# Nanobody substitutions against a pRiA4b Orf3-like protein

The target was a plasmid pRiA4b Orf3-like domain-containing protein from Alphaproteobacteria, and the sequence used may be one domain of it. The binder was a 118-residue nanobody (VHH). All structures and binding outcomes here were computed, not measured.

Target sequence: MTADALVILRIELLHTEPLVWRRVAVRGTTSLAALHKIIQAAMGWLDYHLWEFEVEGATYGLPDPDGMDWGRTIKRASTIKLQKLLDAGVETFGYVYDMGDNWEHQIIIERVEAAQPDQPYPQFLGGERRCPPEDCGGVPGYYDFLDDIAEPDKGRGSKKKKEALDWYGGPYDPDDIDEEQIRITLKRIANASRMKKAVNP

Starting nanobody: EVKLVESGGGLVQPGGSLRLSCAASGFNFPIFIMGWYRQTPGKQRDLVADIIGAMFIAYGDSVKGRFTISRDNTKNTVYLQMNSLKPEDTAVYYCAAEHPFHGGTKYWGQGTQVTVSS

Modelled complex:
Amino acid sequence: MTADALVILRIELLHTEPLVWRRVAVRGTTSLAALHKIIQAAMGWLDYHLWEFEVEGATYGLPDPDGMDWGRTIKRASTIKLQKLLDAGVETFGYVYDMGDNWEHQIIIERVEAAQPDQPYPQFLGGERRCPPEDCGGVPGYYDFLDDIAEPDKGRGSKKKKEALDWYGGPYDPDDIDEEQIRITLKRIANASRMKKAVNP
Amino acid sequence: EVKLVESGGGLVQPGGSLRLSCAASGFNFPIFIMGWYRQTPGKQRDLVADIIGAMFIAYGDSVKGRFTISRDNTKNTVYLQMNSLKPEDTAVYYCAAEHPFHGGTKYWGQGTQVTVSS
């Protein structure tokens, strides 16, 4: 069990209703720096902003190389693995993405199993609700965006809807997580050097 | 209207370097998958590199370790730094943009010629 743990994580985006959440399977040897990329891919975030984990009162992320953390201690996320959290009995921990928009996530260790020898990791296990648009202004901006896109295509409010979708850059369905894209993005974490894509299918 | 304009191609000796740029407009650049493809006469366009968001990058096997894709969202520009160029890298290089939602339309630039020759 301790040699090669498989960890089932539930990722919840706090303050969202209906709840935006994902579930993934990762190895216990996954560092918190690697977990950051897995959370980004599983949620649909674009990795444009700073991030931090909060684990039992300690902060893990990317320390400022110039020491401009202003009295905060930020431990390097690459130096700690999920296995250490498991050994300490951690059941939940925090993850914040984008210090301005303040996207707070709760990470829940749902269960631990023996990893299967021939299975690729990370694996996507499911989720609900589409990730809020990157840079939409945090939870308040997300709800404003949802209100705007819920307007009818014609009549009063249709201009708001068009402007919101134009700003976003394409269609947005709050109930479609685009699982195929999640799997593609996760694969780049595990196997980026081997991706080859046919042109003009 | 979506517009992609490549630049930076040219003639270079084997072992040399080039930096390609693609200036983009007409869409929400940060959320689009940006990529570089290349094509030799009579063949399909092959993926050279693409980038999702800031850091989710894929490279073609023949260019890994020699080429680097990057993007600058403040300039709506994607780059391809090509080092240690080989004659087999000779091709027309195309910028591509695709909405990340699966099944989105892919848009193409007009291409820029790269020739690696003694």

The site combined target loops carrying L46, D47, Y48, R130 and D178 with helices carrying Q40, A41, W167, Y168, T185, R188 and I189. Numbering is sequential along each chain and follows no antibody scheme. Each step was made on the current lead, the best design up to that point, and compared with it.

## CDR3 and CDR2 along the target's C-terminal helix

Step 1 was G103R, at a CDR3 glycine with no steady target contact. The predicted verdict was neutral, so the starting design remained the current lead. The arginine hydrogen-bonded to target Q181, but binder N73 and H102 lost hydrogen bonds to target Y48 and D178, which may have cancelled the benefit.

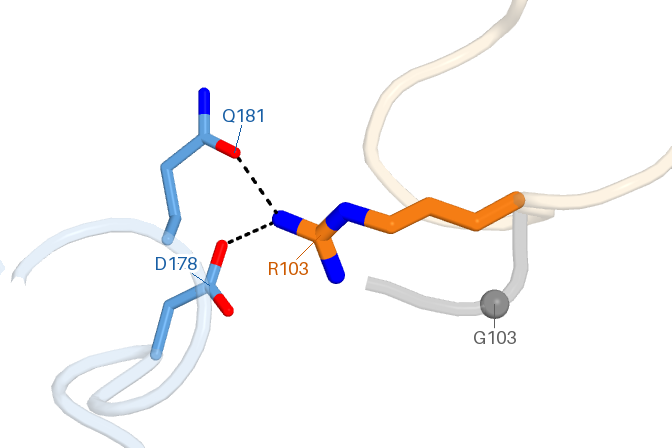
G103R beside target D178 and Q181, with the old residue in gray, the new one in orange and the target in blue. These views use one predicted model apiece and draw its polar contacts as dashes; the text follows the consensus of the predictions, so the two can differ.

Step 2 changed the binder by A58V, at a CDR2 alanine that only grazed target R188. No net effect on binding was predicted, and the alanine stayed. Valine rested against R188, but binder D50, I52 and F56 already engaged that arginine, so further contact perhaps added little.

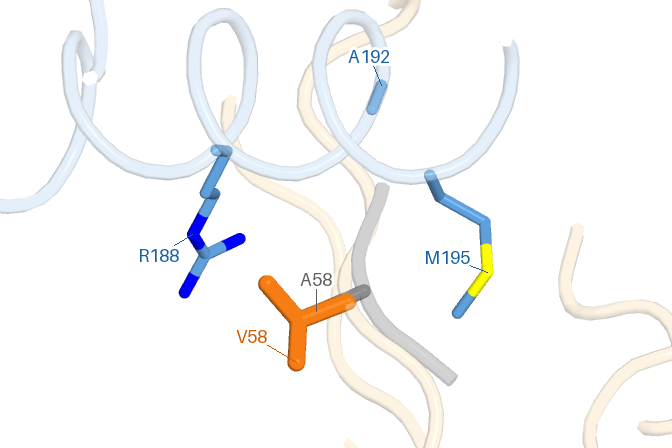
A58V with target R188, A192 and M195.

Step 3, F56K, replaced a CDR2 phenylalanine that lay against target Q40, A41, T185 and I189 and hydrogen-bonded through its backbone to R188. In silico, affinity fell sharply, and the substitution was dropped. The variant could not be placed reliably on the target. A flexible, charged lysine was probably a poor replacement for a ring covering nonpolar surface between helices.

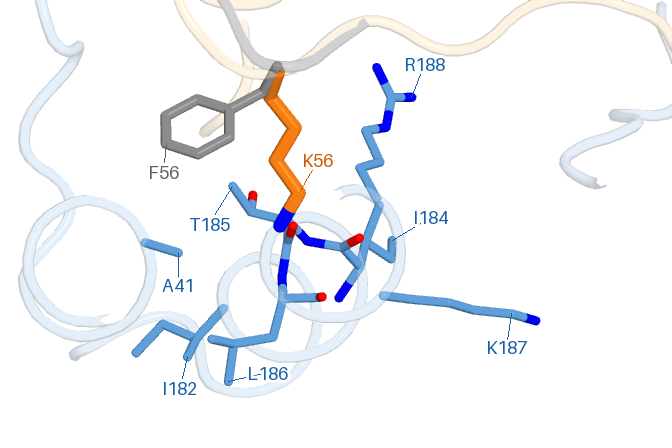
F56K laid onto the current lead's pose, near target A41, T185 and R188.

## CDR3 near target R130 and D178

Step 4 was F101R, at a CDR3 phenylalanine that touched target R130, D176 and D178. With arginine introduced, binding was expected to weaken, and the current lead was kept. The new side chain lay against target P171 instead. Repulsion from R130 may have displaced it, despite the nearby aspartates.

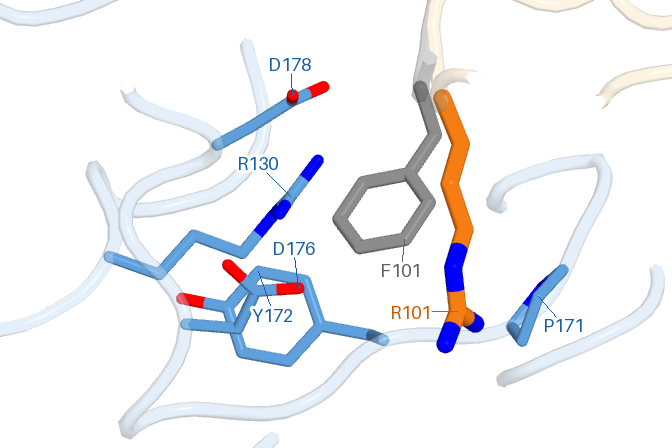
F101R among target R130, P171, D176 and D178.

Step 5, P100V, altered a CDR3 proline in faint contact with target D178 and Q181. The computed binding call was no change, and the proline stayed. Valine merely brushed those residues and target L46, suggesting that neither side chain buried much surface.

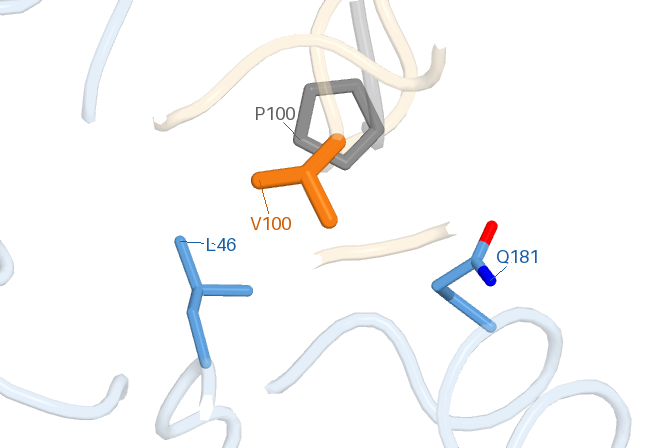
P100V with target L46 and Q181.

## CDR2 beside target R188

Step 6 was I52W, at a CDR2 isoleucine resting on target R188. The modelled verdict was a loss, so isoleucine was retained. Tryptophan reached target L46, Q181 and T185, and binder M55 gained contacts too, but position 52 no longer lay against R188. The compact side chain's fit on the arginine may have mattered more than the large ring's reach.

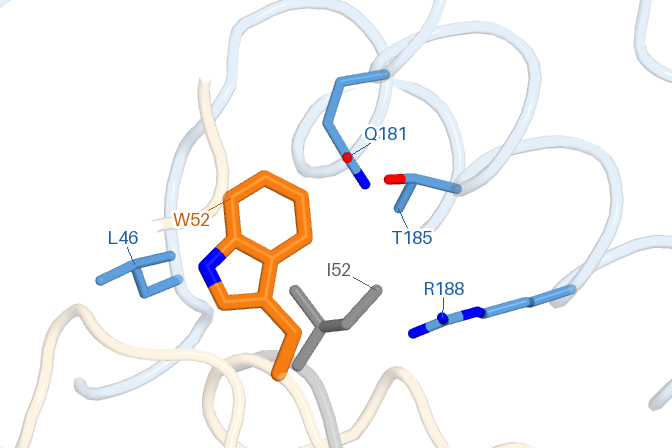
I52W with target L46, Q181, T185 and R188.

## CDR1 and CDR3 around target Y168 and R130

Step 7 changed the binder by N28S, at a CDR1 asparagine that hydrogen-bonded to the backbone of target W167 and Y168 and leaned on Y168. Predicted binding was impaired, and the substitution was set aside. Serine only skimmed target W167, Y168 and G169. It was probably too short to reproduce the amide's hydrogen bonds.

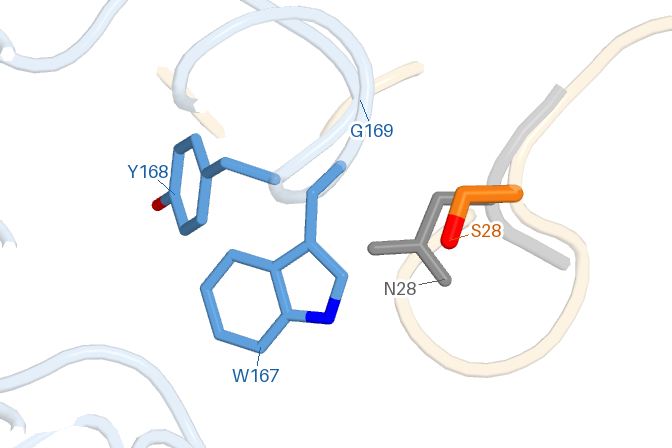
N28S beside target W167, Y168 and G169.

Step 8, F101D, put an acid in place of the ring that touched target R130, D176 and D178. In silico, affinity was about the same, and phenylalanine stayed. Aspartate formed a salt bridge with R130 but sat close to the negative D178. Attraction and repulsion plausibly offset each other on this patch of mixed charge.

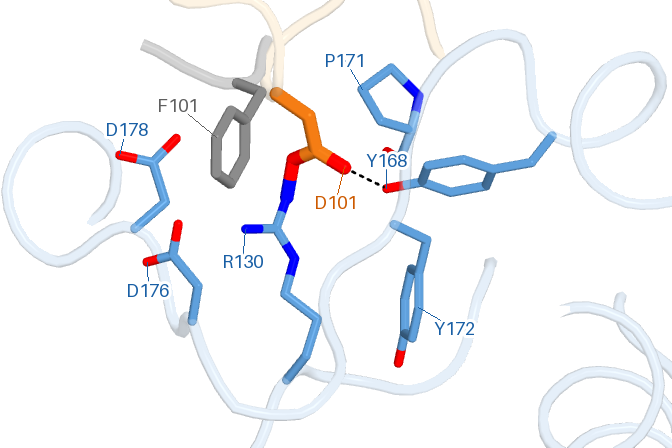
F101D with target R130, Y168, D176 and D178.

Step 9 was I31F, at a CDR1 isoleucine in contact with target L46 and Y168. With phenylalanine introduced, binding was predicted to improve, and this variant became the current lead. The ring kept both contacts and added target E134 and W167. Binder H99 gained a hydrogen bond to the Y168 backbone as binder N28 lost its own. The larger, flat side chain likely filled the space beside the target's aromatic pair more fully.

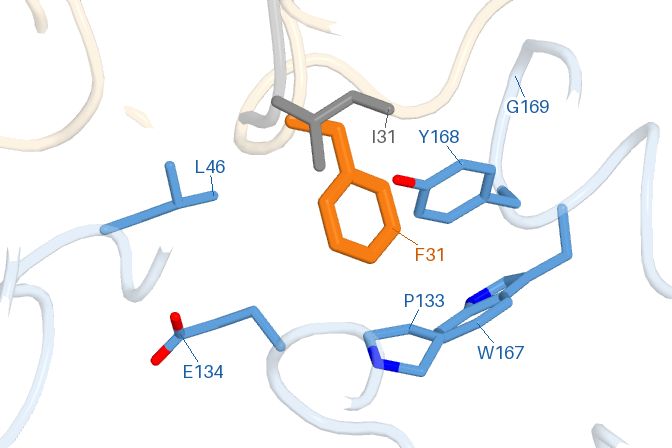
I31F among target L46, E134, W167 and Y168.

## CDR3 between target Y168 and Q181

Step 10 applied G103R to the lead carrying I31F, where the glycine still had no lasting target contact. The computed binding call was a loss, and glycine was kept. Arginine made only glancing contact with target D178, E180 and Q181, while binder H99 lost its hydrogen bond to target Y168. A substitution that had been neutral in step 1 seemed here to disturb CDR3 without earning a hydrogen bond in return.

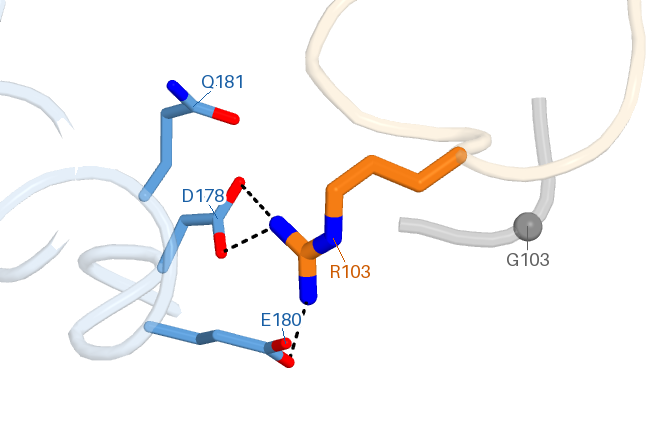
G103R near target D178, E180 and Q181, with the earlier binder laid onto the new pose.

Step 11, H99D, replaced the CDR3 histidine that hydrogen-bonded to the backbone of target Y168 and lay along Y168, G169 and G170. The predicted verdict was a loss, leaving the current lead in place. Aspartate held no steady contact, the pose shifted, and binder F31 came away from target W167. Histidine can donate a hydrogen bond to a backbone carbonyl and a charged aspartate cannot, which may explain the result.

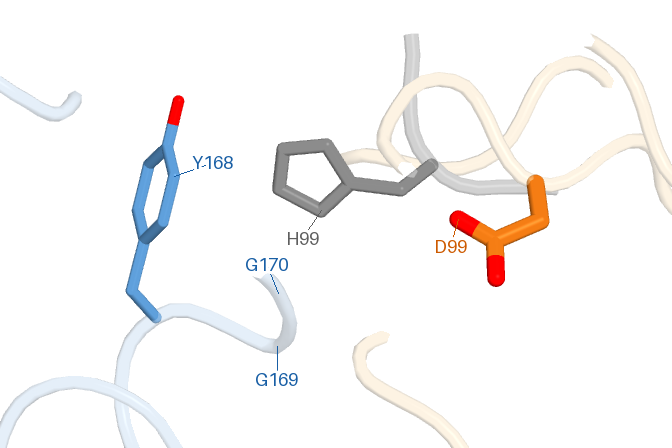
H99D beside target Y168, G169 and G170.

Step 12 changed the binder by F101N, where the ring now touched target R130, P171, D176 and D178. No net effect on modelled binding followed, and the substitution was not carried forward. Asparagine hydrogen-bonded to target R130 and Y168. As with aspartate, polar contacts apparently could stand in for the ring, and only the positive arginine had fared worse here.

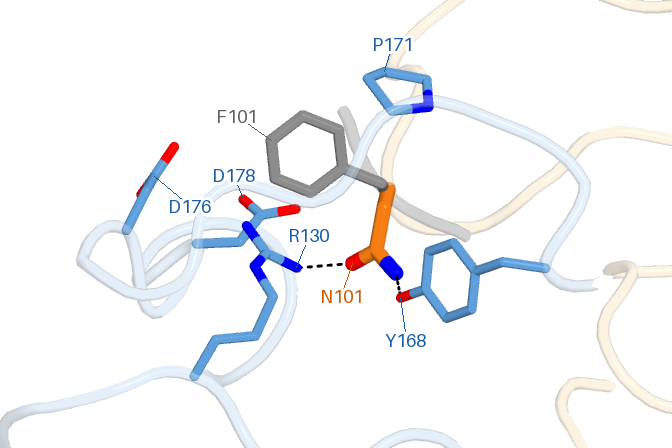
F101N with target R130, Y168, P171 and D178.

## CDR2 against the target stretch from K37 to Y48

Step 13 was M55S, at a CDR2 methionine that scarcely reached target D47. In silico, affinity rose, and M55S joined I31F in the current lead. Serine hydrogen-bonded to target K37 and D47, and the neighbouring binder F56 gained contact with K37. A small hydroxyl probably suited this charged pair better than a long nonpolar chain.

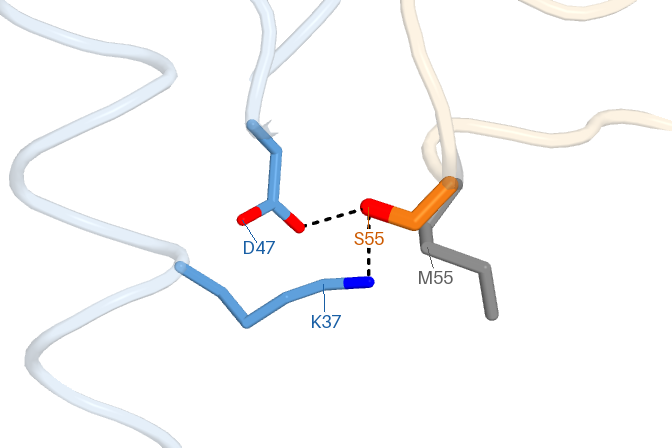
M55S with target K37 and D47.

Step 14 combined G53Y + S55Y + G103Y. Binder G53 had lightly touched target L46 and Y48, S55 had bonded to target K37 and D47, and G103 had grazed target P171. With the tyrosines introduced, binding was expected to weaken greatly, and none was kept. No dependable pose emerged. Crowding at the glycine positions and loss of the serine's bonds were both plausible causes, but no single substitution could be blamed.

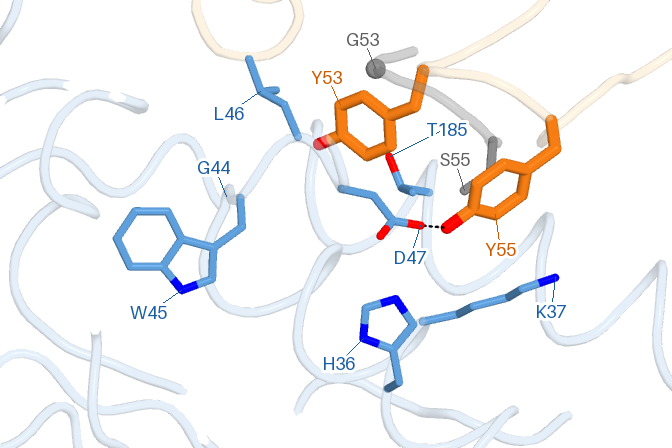
G53Y + S55Y near target K37, W45, L46 and D47.

## The CDRs around target L46 and Y48

Step 15 combined P30I + I33T + P100T. Binder P30 had rested on target Y48 and hydrogen-bonded to it through the backbone, while I33 had brushed target Q181 and P100 now lay against it. The computed binding call was a gain, and all three substitutions entered the current lead.

I30 kept the Y48 contacts and added target D135, T33 had no steady partner, and T100 stayed on Q181. The pose shifted: binder F31 exchanged target L46 for P133, binder F101 reached target G44 and L46, and binder N73 lost its hydrogen bond to Y48. Replacing two prolines may have let the loops settle differently, though the gain could be assigned only to the set.

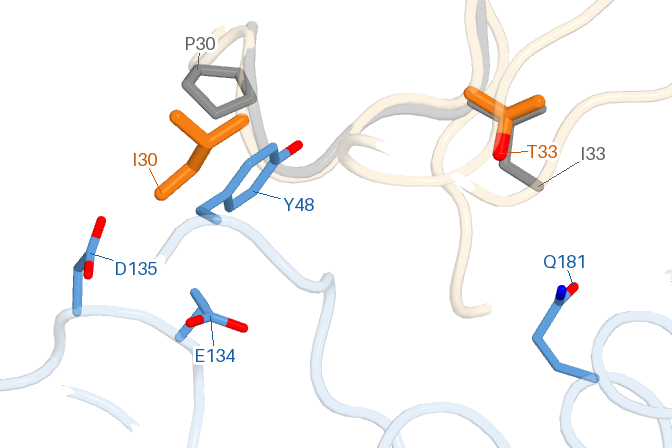
P30I + I33T with target Y48, E134, D135 and Q181.

Step 16 combined N28L + G53H + F56L. Binder N28 had hydrogen-bonded to the backbone of target W167, and G53 had skimmed target L46 and Y48. Binder F56 had covered target K37, Q40, A41, T185 and I189, with a backbone hydrogen bond to R188. The predicted verdict was a large loss, and the set was rejected. The pose was too uncertain to show contacts. Steps 3 and 7 suggested that losing F56 or N28 could be costly, and histidine may have crowded position 53, but these effects were not separated.

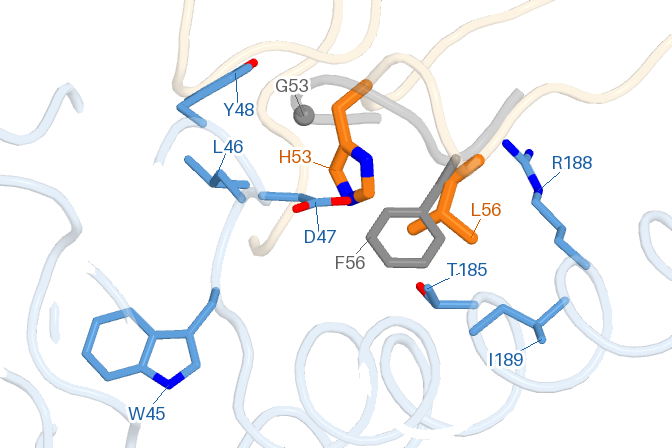
F56L + G53H near target L46, Y48, T185, R188 and I189.

## The whole interface

The best design overall came from step 15 and carried P30I + I31F + I33T + M55S + P100T. Its predicted binding was far better than that of the start, and its interface was modelled with confidence.

Final nanobody: EVKLVESGGGLVQPGGSLRLSCAASGFNFIFFTMGWYRQTPGKQRDLVADIIGASFIAYGDSVKGRFTISRDNTKNTVYLQMNSLKPEDTAVYYCAAEHTFHGGTKYWGQGTQVTVSS

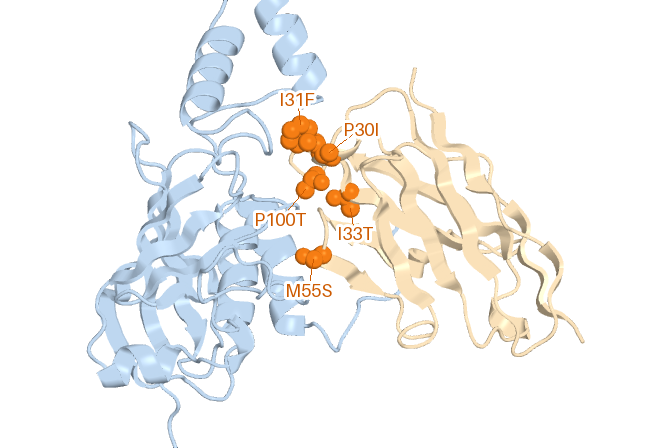
The final complex, with the target in pale blue, the binder in pale orange and the side chains that differ from the start as orange spheres.

In CDR2, the predictions favored an aromatic F56 against the helices bearing target A41 and T185, and a small, polar S55 bonding to target K37 and D47. Compact I52 was preferred over tryptophan on target R188. Binder D50 formed a salt bridge with R188, and binder A54 paired its backbone with target L46, though neither position was varied.

Around target W167 and Y168, the predictions favored an aromatic ring at binder position 31 and side chains able to hydrogen-bond to the target backbone, namely N28 and H99. Binder I30, T33 and T100 were favored as a group. Position 101 was more permissive, accepting phenylalanine, aspartate or asparagine beside target R130.

The predictions disfavored lysine at binder position 56, arginine at 101, aspartate at 99, serine at 28 and, once F31 was present, arginine at 103. Both sets that put a bulky residue at position 53 fared far worse, so glycine remained the safer choice there, although it was never changed alone.